A leucine sits on one strand of our target, just after a lysine and two places before an arginine: a greasy side chain with charged neighbours. The target is a DUF1573 domain-containing protein from an unclassified Chryseobacterium, possibly just one domain of it, and our binder is a nanobody. Every structure you will hear about is computed, and every verdict on binding comes from prediction rather than measurement.

Here is the target: MKNLKITALLAVLAFSPFYANVISETPSFAKVIADAIKWNKESIDVGNIPQGKPKLIRFEFTNTTSKPIIIQNVAPSCGCTTADYTKTPIQPGKKGFVEASYNAAATGAFMKTVNVTTSESKTPKTLSFKGVVI

And here is the starting nanobody: QVQLVESGGALVQPGGSLRLSCAASGFTLSSVSNRWYRQAPGKEREWVAGMSGGGGDTSYEDSVKGRFTISRDDARNTVYLQMNSLKPEDTAVYYCNVNLGSEYWGQGTQVTVSS

Backbone model:
């Protein structure tokens, strides 16, 4: 009967569900290989901007890890910059953001940074933006 | 209470123009950042443009830079998205968004770019 044929095919256990399951396990379960988040841009050049008109700069990242990520702190390099960011946990595969508002009070070339601390790293991530106030 | 109402979505031909409006009530738009998002069929909602409160500093997603302009009329408590040189890829439901401790979204307005 069919059941005896299935039993007689146990030599196929070298190709058994255990081994076939191992072989057929896809690397998609390990889609998050790097334990670091992926930023779209880490440095943004805003070009020439007018004096006294604040400039909004947006950075985005994708949570490429297998765990939720929380943005714990966002620290601009100077009082000339304020920041906003995703306040809720960023689930695996989802995006978070950091926005910097630069006041553009001083003329001339500038390069400023924003340090981002997340739940996935003790070392802050440095994002930068630059341009020329005219 | 706090409310965002988008309008101005329409069917337009490629190369056409459209202006979206988002009327806010229950708070002052200029006190917080104002954001436009869009969601195309089968895709995640994506950020399009933002405007900070106060001074009105702006930022745009790369694919819309030079074509879209965010602006705000503080007297009418309304934020706009002027969309020029529209492409089929701009077809989406467009949402406005603010954060007042909690996130608020409008109902969305449909933009369809098709010949």
């Amino acid at each position: 009967m069919k059941n005896l044929k299935i039993t007689a095919l146990l030599a196929v256990l070298a190709f058994s569900p255990f081994y076939a399951n191992v072989i057929s396990e896809t690397p998609s379960f390990a889609k998050v290989i790097a334990d670091a988040i992926k930023w779209n841009k880490e440095s943004i050049d805003v070009g020439n901007i007018p004096q006294g008109k604040p400039k909004l700069i947006r950075f985005e990242f994708t949570n490429t890890t297998s765990k939720p990520i929380i943005i714990q702190n966002v620290a601009p390099s100077c009082g000339c910059t304020t920041a906003d960011y995703t306040k809720t946990p960023i689930q695996p595969g989802k995006k978070g953001f950091v926005e910097a508002s630069y006041n553009a009070a001083a003329t001339g070339a500038f390069m400023k940074t924003v340090n981002v601390t997340t739940s996935e790293s003790k070392t802050p991530k440095t994002l930068s933006f630059k341009g020329v106030v005219i | 209470q706090v409310q965002l109402v988008e309008s101005g979505g329409a069917l337009v031909q490629p190369g056409g123009s459209l202006r979206l409006s988002c009327a806010a009530s229950g708070f002052t738009l200029s006190s917080v950042s104002n954001r436009w998002y869009r969601q195309a069929p089968g895709k995640e909602r994506e950020w399009v443009a933002g405007m900070s409160g106060g001074g009105g500093d702006t930022s745009y997603e790369d694919s819309v830079k030079g074509r879209f302009t965010i602006s705000r009329d503080d007297a009418r408590n309304t934020v706009y998205l002027q969309m020029n040189s529209l492409k089929p890829e701009d077809t989406a439901v467009y949402y406005c968004n603010v954060n007042l401790g909690s996130e608020y979204w409008g109902q969305g307005t449909q933009v369809t770019v098709s010949s």

Numbering runs sequentially along each chain, with no antibody scheme. A script chooses the mutations, and we compare each variant with the running best. At the outset, the prediction cannot place the nanobody on the target with any certainty.

## Variant 1: S52D

We begin in the binder's CDR2 with S52D, at a serine that has no contacts we can trust. The variant ranks worse. Its placement is still uncertain, so we have no structural explanation, and we keep the starting design.

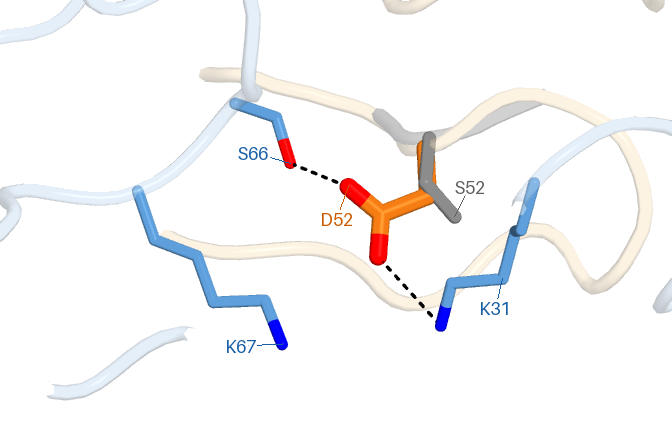
S52D near target K31, S66 and K67, with the old binder laid onto the new pose; in all close-ups the old side chain is gray, the new one orange and the target's residues blue. The close-ups each come from a single predicted structure, whose polar contacts are dashed; the text counts only contacts that most of the models share.

## Variant 2: S52T

Now take the same serine and add just a methyl group: S52T. Computed binding goes down. Again no reliable pose emerges to tell us why, and the serine stays.

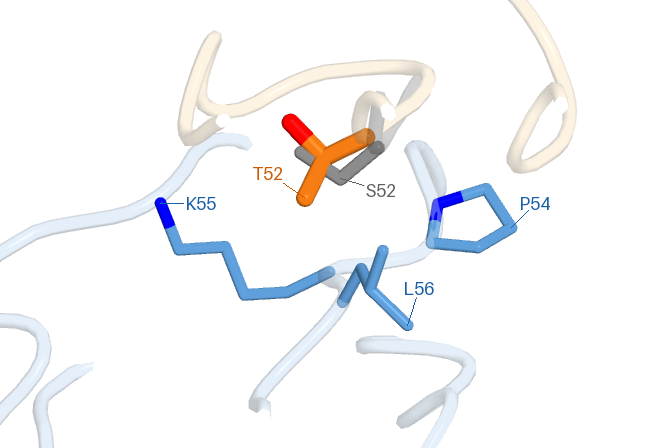
S52T near target P54, K55 and L56, with the old binder laid onto the new pose.

## Variant 3: S59L

Further along CDR2, S59L replaces another serine with no known partner. This mutation is predicted to stabilize the complex greatly. We now have a credible pose, with binder L59 lying against target L56, I57 and R58. Leucine probably gives that strand a nonpolar surface to rest on, which a small hydroxyl cannot. This becomes the running best.

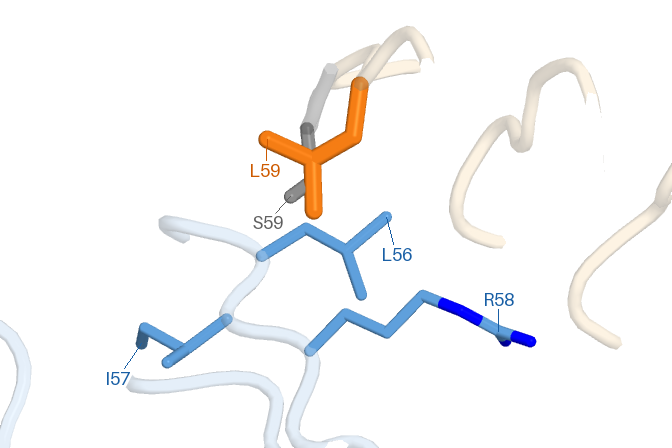
S59L with target L56, I57 and R58.

## Variant 4: S102Q

Over in CDR3, binder S102 has no lasting contact with the target, and we try S102Q. The variant ranks far worse. Glutamine finds no partner either, while binder E103 loses its hydrogen bond and packing with target T88, and binder S52 comes away from target L56. Perhaps the longer side chain shifts the loop and, with it, the whole fit. We keep serine.

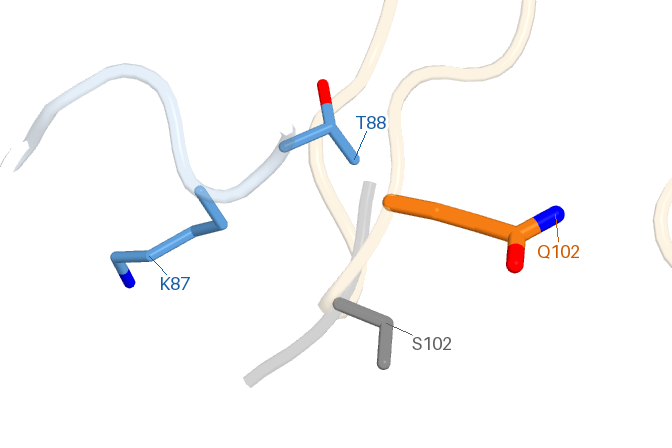
S102Q with target K87 and T88.

## Variant 5: G101R

Next door, binder G101 only grazes target K87. What happens with G101R? It is predicted to be helpful. Yet arginine merely grazes the same lysine, so the contacts don't explain the gain. We carry R101 forward alongside L59.

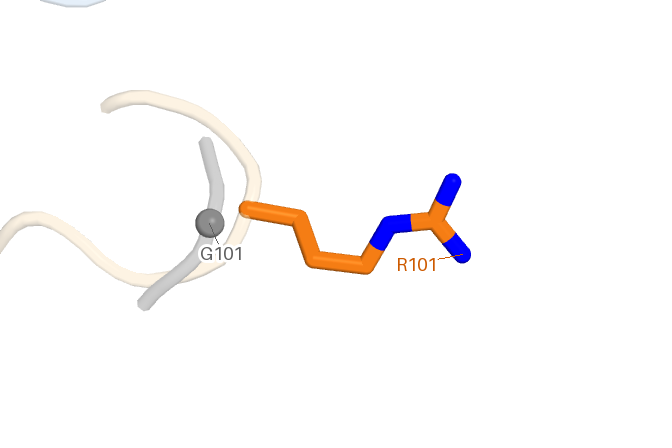
G101R, with no target residue close enough to be drawn.

## Variant 6: D57Y and N99E

Here two mutations arrive together, D57Y and N99E. Binder D57 rests against target K55 and L56, with a salt bridge to the lysine and a hydrogen bond to the leucine's backbone. Binder N99 sits against target D84 and K87 and hydrogen-bonds to the backbone of Y85.

The pair is expected to reduce affinity sharply, and the pose becomes unreliable. Tyrosine gives up the charge that suits target K55, while glutamate would bring a negative charge near target D84. Either could be responsible; we can't separate them, and we keep neither.

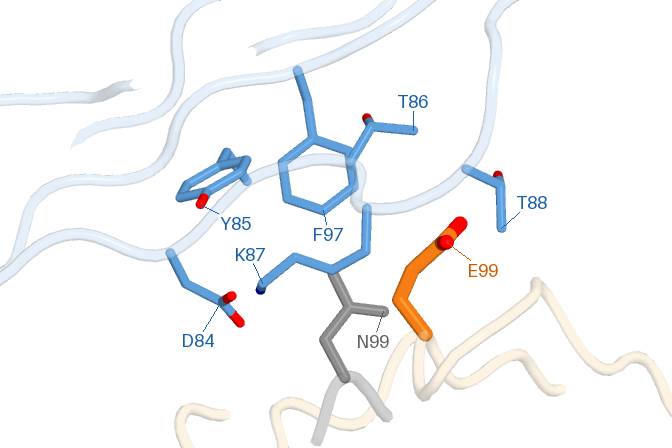
N99E with target D84, Y85, T86, K87, T88 and F97.

## Variant 7: S52D

We return to S52D, now that binder S52 lies against target L56. The mutation is predicted to be very harmful, and the binder no longer settles in a trustworthy position. A charge beside a leucine may be costly in this particular background, but that is a guess. The running best is unchanged.

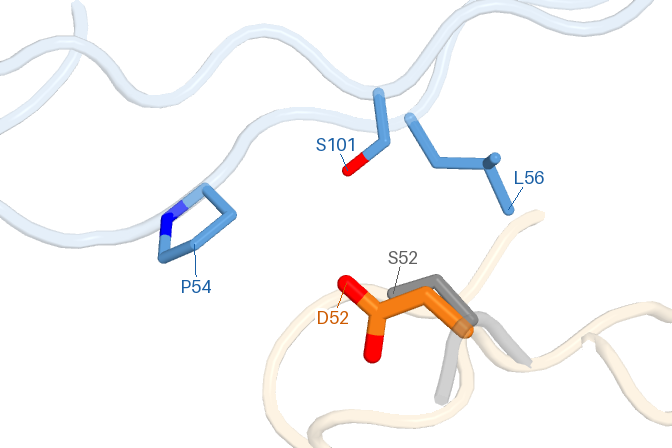
S52D with target P54, L56 and S101, the variant laid onto the earlier design's pose.

## Variant 8: R35S

In CDR1, binder R35 forms salt bridges with target D84 and E99 and leans on F97, although it also lies near the like charge of target R58. With R35S, computed binding goes down steeply. No dependable pose remains. Serine has neither the reach nor the charge for those acids, and pairing with them apparently outweighs any repulsion. Arginine stays.

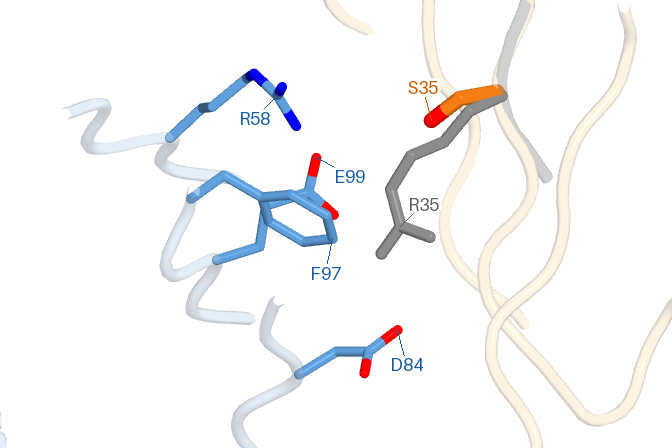
R35S with target R58, D84, F97 and E99, the variant laid onto the earlier design's pose.

## Variant 9: L100N

Back in CDR3, binder L100 just brushes target K87, and L100N makes it polar. This one ranks far worse. Asparagine has no consistent contact with the target, but losing so light a touch hardly explains so large a drop. The leucine may help shape its own loop, and we retain it.

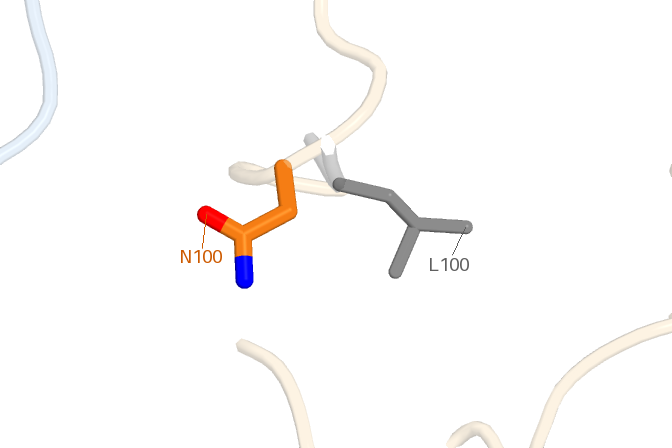
L100N, with the old binder laid onto the new pose and no target residue close enough to be drawn.

## Variant 10: L100F

Suppose that same leucine, at the edge of target K87, becomes aromatic: L100F. The change is predicted to be harmless, with no real gain. Phenylalanine makes no persistent target contact, and binder E103 stops resting against K87. Taken with the asparagine, this suggests that a bulky nonpolar side chain matters here more than the touch itself. We stay with leucine.

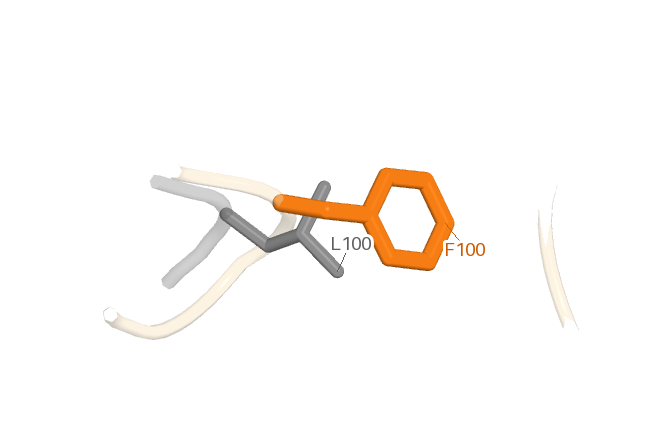
L100F, with no target residue close enough to be drawn.

## Variant 11: R35Y

R35Y puts a different large side chain at the binder position that bridges target D84 and E99 and meets F97. It is predicted to destabilize the complex severely, and the placement becomes uncertain. A ring might suit F97, but it cannot form salt bridges. Serine and tyrosine both lack the positive charge, so that is probably what counts. We keep R35.

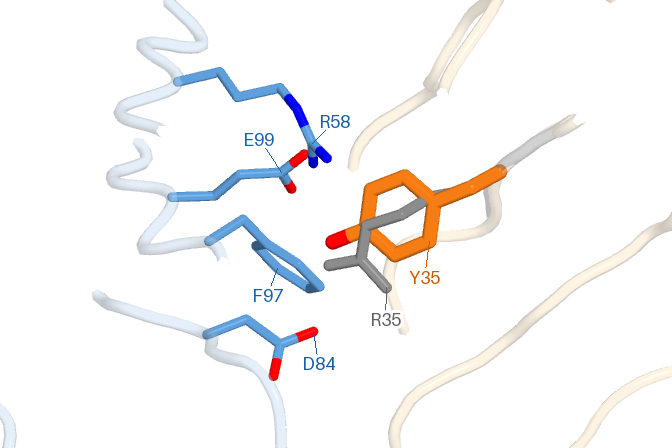
R35Y with target R58, D84, F97 and E99, the variant laid onto the earlier design's pose.

## Variant 12: S33I

Close by in CDR1, binder S33 makes only glancing contact with target D84 and E99. The mutation is S33I, and it is expected to enhance affinity. Isoleucine nestles against target L56 and E99, and binder R35 now presses against E99 as well. The branched side chain likely fills space that serine left open beside the leucine. I33 joins the running best.

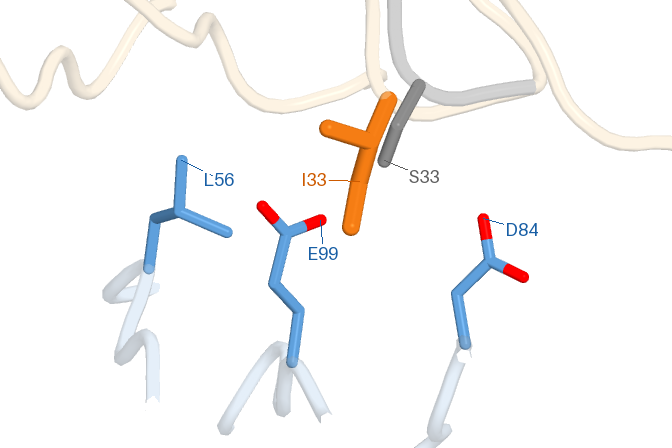
S33I with target L56, D84 and E99.

## Variant 13: S52D

With I33 in place, binder S52 only skims target L56, and we try S52D in this setting. Computed binding is essentially unchanged. Aspartate lies against L56 and hydrogen-bonds to target S101, while binder R35 loses its new packing on target E99, so gain and loss may cancel.

Notice that only I33 separates this from variant 7, where the same mutation cost so much. The isoleucine may hold the interface steady enough to accommodate it. For now, serine stays.

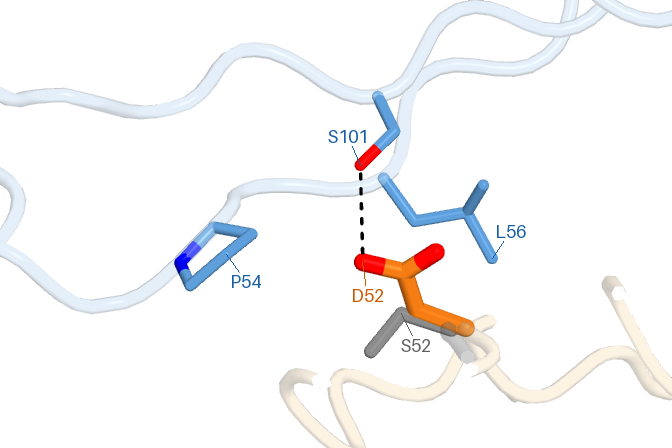
S52D with target P54, L56 and S101.

## Variant 14: G50K

Binder G50, in CDR2, makes the faintest contact with target L56. G50K gives it a long, charged side chain, and the variant ranks much worse. The prediction can no longer place the binder reliably. There may be no room for lysine here, and target R58 could repel it. We keep the glycine.

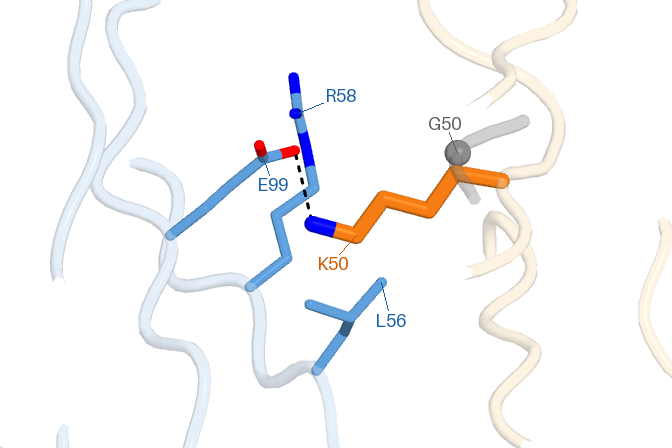
G50K with target L56, R58 and E99.

## Variant 15: S52D and G54K

Now S52D comes paired with G54K. Binder S52 skims target L56, and binder G54 has no regular partner. Together they are predicted to stabilize the complex. D52 again meets target L56 and hydrogen-bonds to target S101, while binder K54 lightly touches target P54.

Since S52D alone made no difference in this background, the lysine seems to tip the balance. We never see it without the aspartate, though, and its slight contact explains little. We keep both.

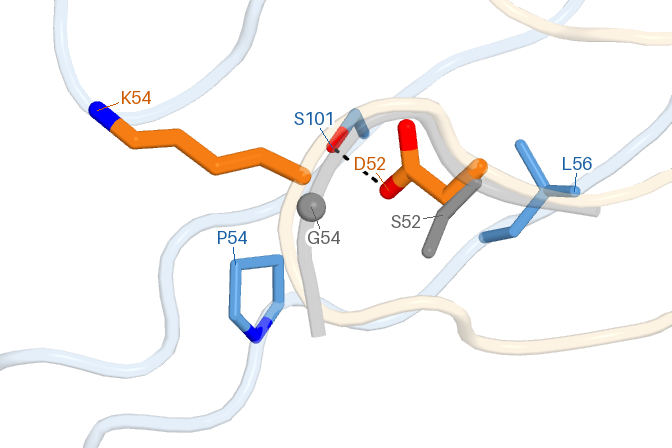
S52D and G54K with target P54, L56 and S101.

## What the target wants

That last variant is the best overall. It carries S33I, S52D, G54K, S59L and G101R, ranks far better than the start, and has a confidently predicted interface.

Here is its sequence: QVQLVESGGALVQPGGSLRLSCAASGFTLSSVINRWYRQAPGKEREWVAGMDGKGGDTLYEDSVKGRFTISRDDARNTVYLQMNSLKPEDTAVYYCNVNLRSEYWGQGTQVTVSS

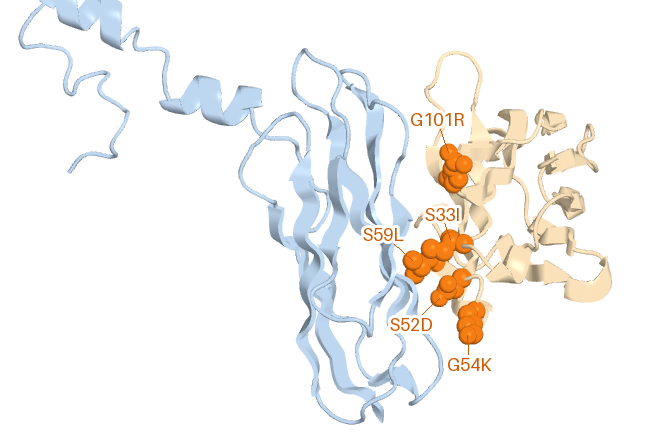
The whole final complex, with the target pale blue, the binder pale orange and the side chains that differ from the start as orange spheres.

So what do the predictions favor? First, nonpolar cover for that leucine we began with, target L56, supplied by binder L59 and I33. Second, a long positive side chain at binder position 35, reaching target D84 and E99.

Around these sit polar partners. Binder D57 pairs with target K55, binder N99 hydrogen-bonds to target D84 and the Y85 backbone, and binder E103 holds the target's K87 and T88 loop. From the framework, W47 meets target R58 and E44 meets target K94. Of these, only D57 and N99 are tested, and only together.

The predictions also favor a bulky nonpolar residue at binder position 100, arginine at 101, and D52 together with K54, for reasons the contacts leave largely open. They disfavor removing the charge at 35, putting lysine at 50, asparagine at 100 or glutamine at 102, and combining D57Y with N99E. And they treat aspartate at 52 as conditional: it is tolerated only once I33 is there.